# Reading a nanobody interface with BUD32

How does a binder grip a site that mixes greasy side chains, exposed strand backbone and small polar groups? Each calls for different chemistry, and a nanobody must supply it from its three binding loops, CDR1, CDR2 and CDR3. Our target is BUD32, a subunit of the EKC/KEOPS complex, from Pleosporomycetidae. Every structure and outcome here is computed, and none is measured.

Target sequence: MDNGLIEYPTGFGSKDIVAYGNTGMVCLDAASQTIIKTPHDETHADSLQVERRIYERFEERGGHEGLLRYHGPFDRFGIRLEYAPGFNLCSTLSSRMDISFAQRLRWVQQITDALSFVHSVRVIHGDLTCSNVFLTKELDAKLGDFGGSSLDGSSLLVAVTESHRYPGELLSTHADIFALGSVIYHIMTGTAPYHGLSDEQIDTLFQKSEFPSTISLGPVGQVITKCWQAKYDSAEAVSNDIRGNE

Starting nanobody: QVQLQESGGGLVQPGGSLRLSCAASGFTVSNRFMGWFRQAPGKEREFVAASLSSVGLTNYADSVKGRFTISTDNAKNTVYLQMNSLNSGDTAVYYCAADNIEMVYLRDQYSYAYWGQGTQVTVSS

Numbering runs sequentially along each chain, with no antibody scheme. Initially, binder Phe33, Leu52, Leu57 and Met103 gather around target Tyr20. Binder Val104 and Leu106 pair their backbones with target Tyr20 and Val18, while binder Tyr110 rests on a target helix. The starting nanobody is our first lead.

## 1. F33I

The F33I variant is predicted to bind the target better and becomes the current lead. In CDR1, isoleucine packs against target Tyr20 as phenylalanine does, although binder Leu106 loses contact with target Ala19. A smaller, branched side chain may fit more comfortably beside the ring.

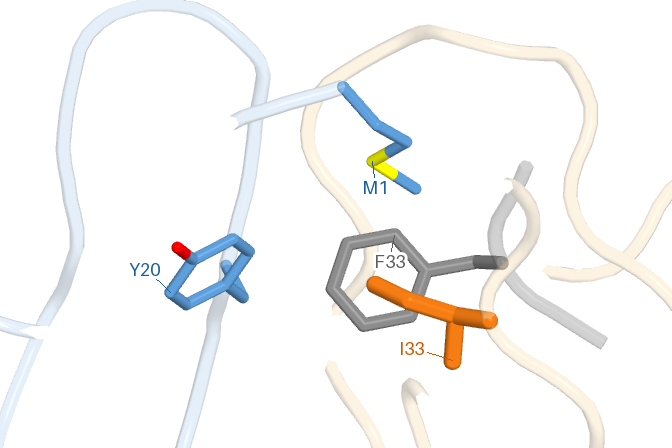
F33I near target Met1 and Tyr20, with the old side chain gray, the new one orange and target residues blue. The close-ups each come from a single predicted structure, whose polar contacts are dashed; a bond that most other predictions lack is treated as absent in the text.

## 2. I101K/V104S/Y110H

In this binder, I101K/V104S/Y110H reduces predicted binding, so the lead stands. CDR3 positions 101 and 104 keep their backbone hydrogen bonds to target Asn22 and Tyr20. Binder Tyr110 covers target Ser91, Ser94 and Ser95, whereas the smaller histidine reaches only Ser91, one possible source of the loss.

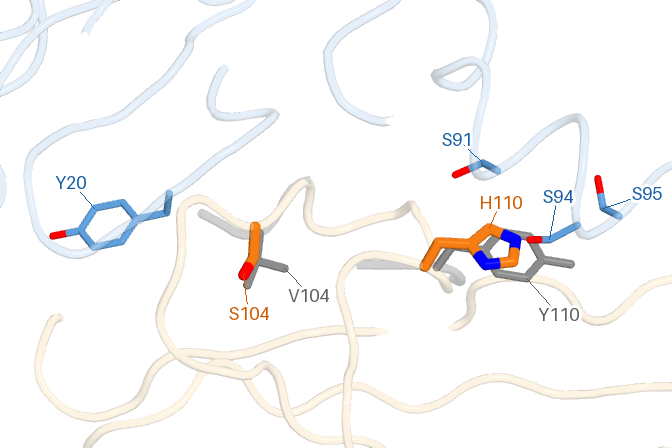
Y110H and V104S with target Tyr20, Ser91, Ser94 and Ser95.

## 3. M103Y

M103Y is expected to lower affinity and is dropped. In CDR3, methionine lies across target Ala19, Tyr20 and Gly21; tyrosine also reaches Gly24 and Val26. The extra contact brings no reward, perhaps because a flexible chain follows this surface better than a rigid ring.

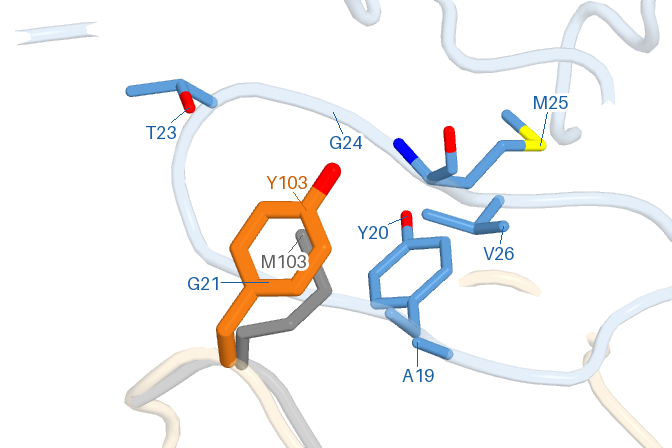
M103Y beside target Ala19, Tyr20, Gly21, Gly24 and Val26.

## 4. N59E/D99H/L106D

For predicted binding, N59E/D99H/L106D is very harmful and is discarded. The variant has no reliably modelled position on the target. In the current lead, CDR2 Asn59 hydrogen-bonds to the backbone of target Ile17, CDR3 Leu106 packs on that residue, and Asp99 makes no stable contact. Placing two acids near this hydrophobic residue may be costly.

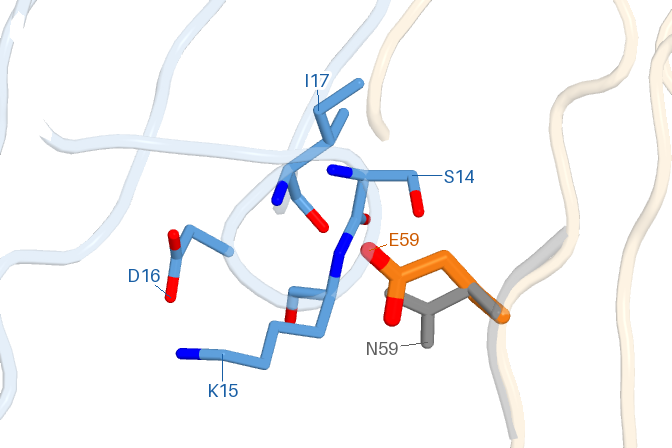
N59E, overlaid on the earlier design's pose, near target Ser14, Lys15, Asp16 and Ile17.

## 5. V55L/L57Y/L106I

The V55L/L57Y/L106I variant is predicted to bind worse and is set aside. Binder Leu55 adds target Tyr20 to its Ile6 contact, and Ile106 adds packing on target Val18. Binder Tyr57, however, leaves target Ile6 and Tyr20 for Ser14 and Ile17, hydrogen-bonding to the latter's backbone. Losing the original CDR2 packing may outweigh these gains.

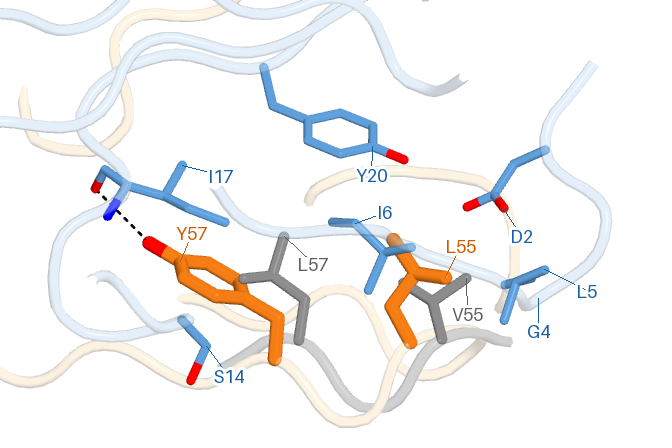
V55L and L57Y among target Ile6, Ser14, Ile17 and Tyr20.

## 6. L106W

L106W reduces predicted binding, leaving the lead unchanged. Tryptophan keeps this CDR3 position's backbone bond to target Val18 and extends its packing from Ile17 across Val18, Ala19 and Tyr20. The contacts do not explain the loss, though such bulk could strain the strand pairing.

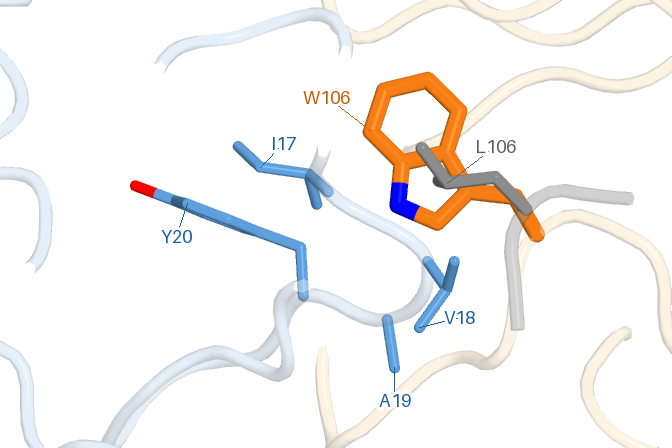
L106W along target Ile17, Val18, Ala19 and Tyr20.

## 7. V55I/I101T/L106W

V55I/I101T/L106W is expected to lower affinity and is not kept. Binder Ile55 gains target Tyr20, Thr101 preserves the backbone bond to target Asn22, and Trp106 again spreads along the strand. Tryptophan is unfavorable alone, and its companions do not rescue it.

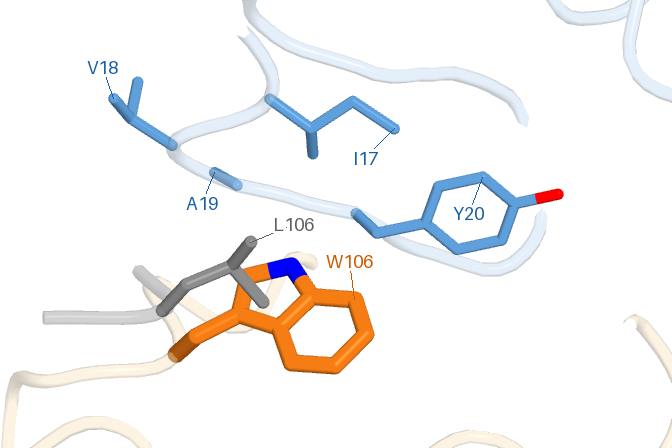
L106W in this combination, beside target Ile17, Val18, Ala19 and Tyr20.

## 8. T58P

T58P is predicted to be very harmful to binding and is dropped. Binder Thr58 only grazes target Ser14, and proline has no lasting contact. Neighboring Leu57 also loses target Ile6. Proline restricts the backbone and lacks an amide hydrogen, so it may distort CDR2.

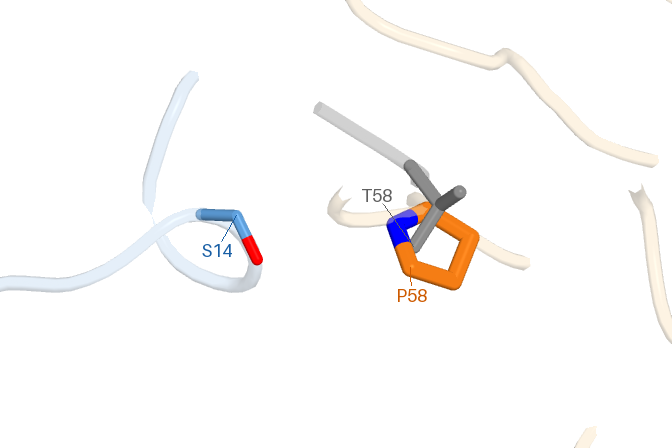
T58P near target Ser14.

## 9. S54I/L57Q/Y110K

The S54I/L57Q/Y110K variant is expected to bind worse, and the lead stays. In CDR2, Ile54 gains target Ile6 and Val55 gains target Ser14, but Gln57 trades packing on target Ile6 and Tyr20 for a bond to the Ile17 backbone. Binder Lys110 leaves the three helical serines for target Cys90. Either trade could contribute.

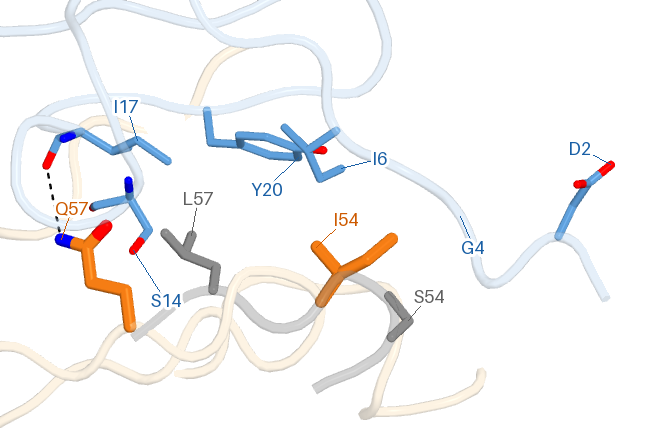
L57Q and S54I near target Asp2, Ile6, Ile17 and Tyr20.

## 10. R32N/R107P/Y110Q

R32N/R107P/Y110Q reduces modelled binding and is set aside. CDR1 position 32 makes no stable contact either way, while CDR3 Pro107 gains target Phe87. Binder Gln110 hydrogen-bonds to target Ser94 and retains Ser91, but loses Ser95. A polar bond may not replace a broad aromatic face, although proline could also disturb the loop.

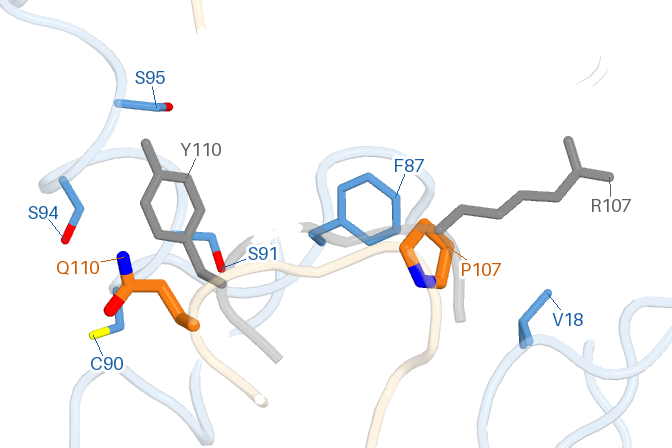
Y110Q and R107P with target Phe87, Ser91, Ser94 and Ser95.

## 11. I33L

I33L is expected to lower affinity, so isoleucine stays. Leucine here loses steady contact with target Tyr20, even as binder Leu106 regains target Ala19. The two residues are isomers, which suggests that the position of the branch matters.

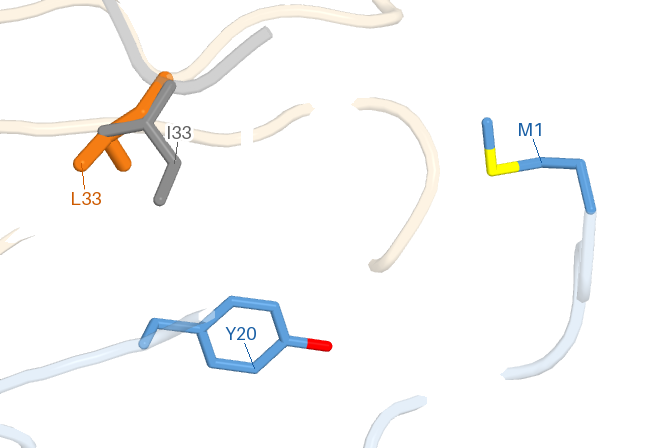
I33L near target Met1 and Tyr20.

## 12. D99A/E102D/V104T

For predicted binding, D99A/E102D/V104T is beneficial, and this candidate becomes the current lead. In CDR3, position 99 still lacks stable contact, Asp102 only brushes target Tyr20, and Thr104 keeps the backbone bond to it. Binder Thr58 gains a backbone bond to target Ser14, while Ile101 loses its bond to target Asn22. These shifts give no clear explanation.

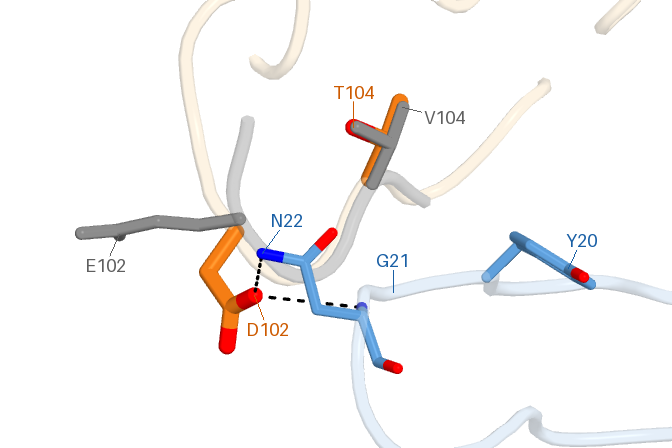
V104T and E102D beside target Tyr20, Gly21 and Asn22.

## 13. N100G/I101K/S111E

The N100G/I101K/S111E variant is predicted to bind better and takes over as lead. None of the replaced CDR3 residues holds a stable contact. Now Glu111 hydrogen-bonds to target Asn88, Lys101 grazes target Ser131, and Gly100 stays clear. Binder Asp102 settles onto target Gly21 and Asn22, and Tyr105 gains target Val18, although Thr58 loses its new bond. Glutamate's reach and glycine's flexibility may both help.

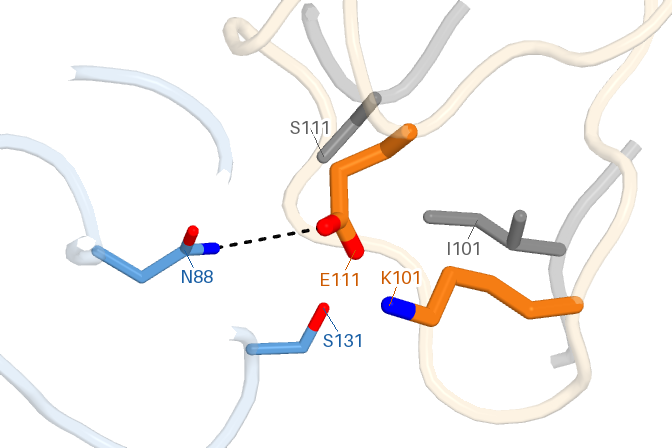
S111E and I101K with target Asn88 and Ser131.

## 14. I33L/L57E/D102N

I33L/L57E/D102N sharply reduces predicted binding and is discarded. Binder Leu33 touches target Tyr20 this time. Glu57 keeps leucine's contacts and hydrogen-bonds to Tyr20, but puts a charge in a greasy patch. Asn102 retains only a bond to the backbone of target Asn22. Despite gains elsewhere, binder Leu52 and Val55 lose Tyr20 and Asn59 loses target Ile17, suggesting a displaced CDR2.

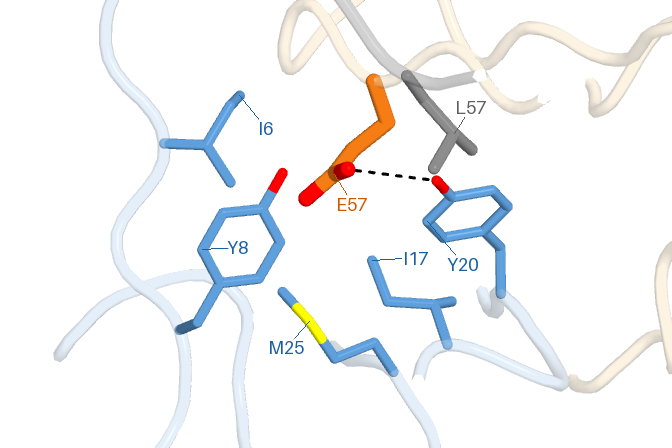
L57E among target Ile6, Tyr8, Ile17, Tyr20 and Met25.

## 15. Y105E

Y105E is expected to leave affinity about intact, and the lead is retained. In CDR3, tyrosine packs on target Val18, Ala19 and Phe134, whereas glutamate only skims these and Asn88. That packing seems dispensable, or is offset in ways the contacts do not reveal.

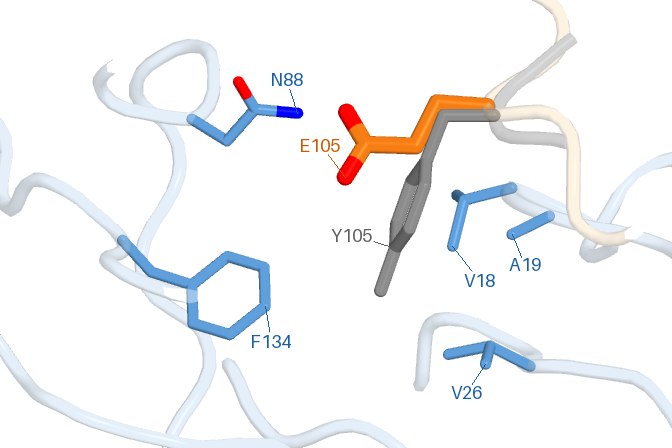
Y105E near target Val18, Ala19, Asn88 and Phe134.

## 16. V55F/K101W/Y105S

V55F/K101W/Y105S is predicted to be very harmful and is dropped. No dependable bound arrangement emerges. In the current lead, binder Val55 packs on target Ile6 and Tyr20, Lys101 grazes target Ser131, and Tyr105 covers the strand. The two new bulky rings may crowd the interface, but no mutation can be singled out.

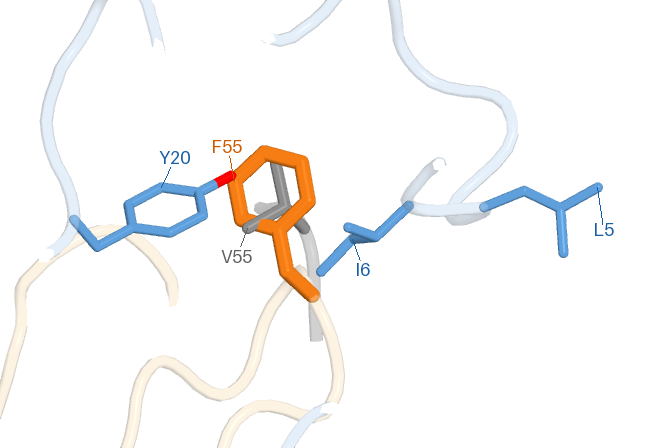
V55F near target Leu5, Ile6 and Tyr20.

## 17. L57I

The L57I variant is predicted to bind far worse, so leucine stays. Isoleucine keeps target Ile6 and Tyr20 and adds Ile17, so lost contacts cannot explain the drop. Branching next to the backbone may suit this part of CDR2 poorly.

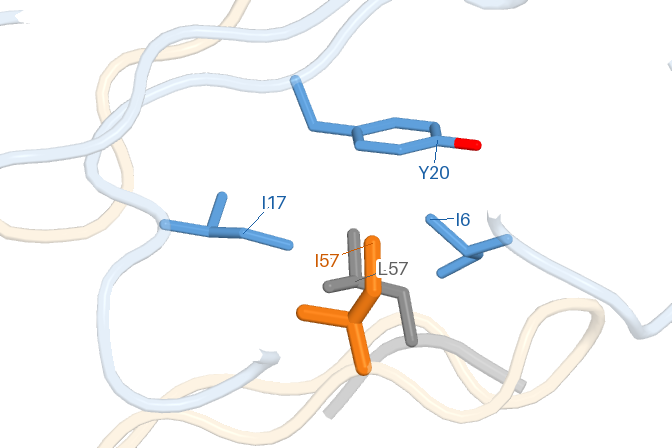
L57I with target Ile6, Ile17 and Tyr20.

## What the predictions favor

Candidate 13 is the best overall, carrying F33I/D99A/N100G/I101K/E102D/V104T/S111E. Its interface is confidently modelled, and its predicted binding is far better than at the start.

Final nanobody: QVQLQESGGGLVQPGGSLRLSCAASGFTVSNRIMGWFRQAPGKEREFVAASLSSVGLTNYADSVKGRFTISTDNAKNTVYLQMNSLNSGDTAVYYCAAAGKDMTYLRDQYEYAYWGQGTQVTVSS

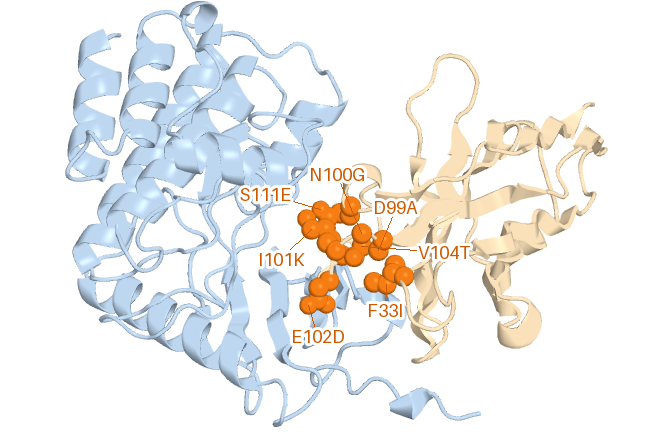
The final complex, with the target pale blue, the binder pale orange and side chains that differ from the start as orange spheres.

The predictions favor a closely fitted hydrophobic cluster around target Tyr20 and Ile6, built from binder Ile33, Leu52, Val55, Leu57 and Met103. Shape matters: isoleucine is preferred at 33, leucine at 57 and flexible methionine at 103. Binder positions 104 and 106 pair their backbones with the target strand, with leucine preferred to tryptophan at 106.

Around this core, the favored design offers polar partners: binder Asn59 for the backbone of target Ile17, Asp102 for Asn22, Asp108 for Ser91 and Glu111 for Asn88. Binder Tyr110 covers the helical serines. These choices are untested in isolation, while position 105 tolerates glutamate.

The predictions disfavor large rings at 103 and 106 and proline at 58. Less certainly, they argue against polar residues at 57 and giving up tyrosine at 110. They reward fit over extra contact.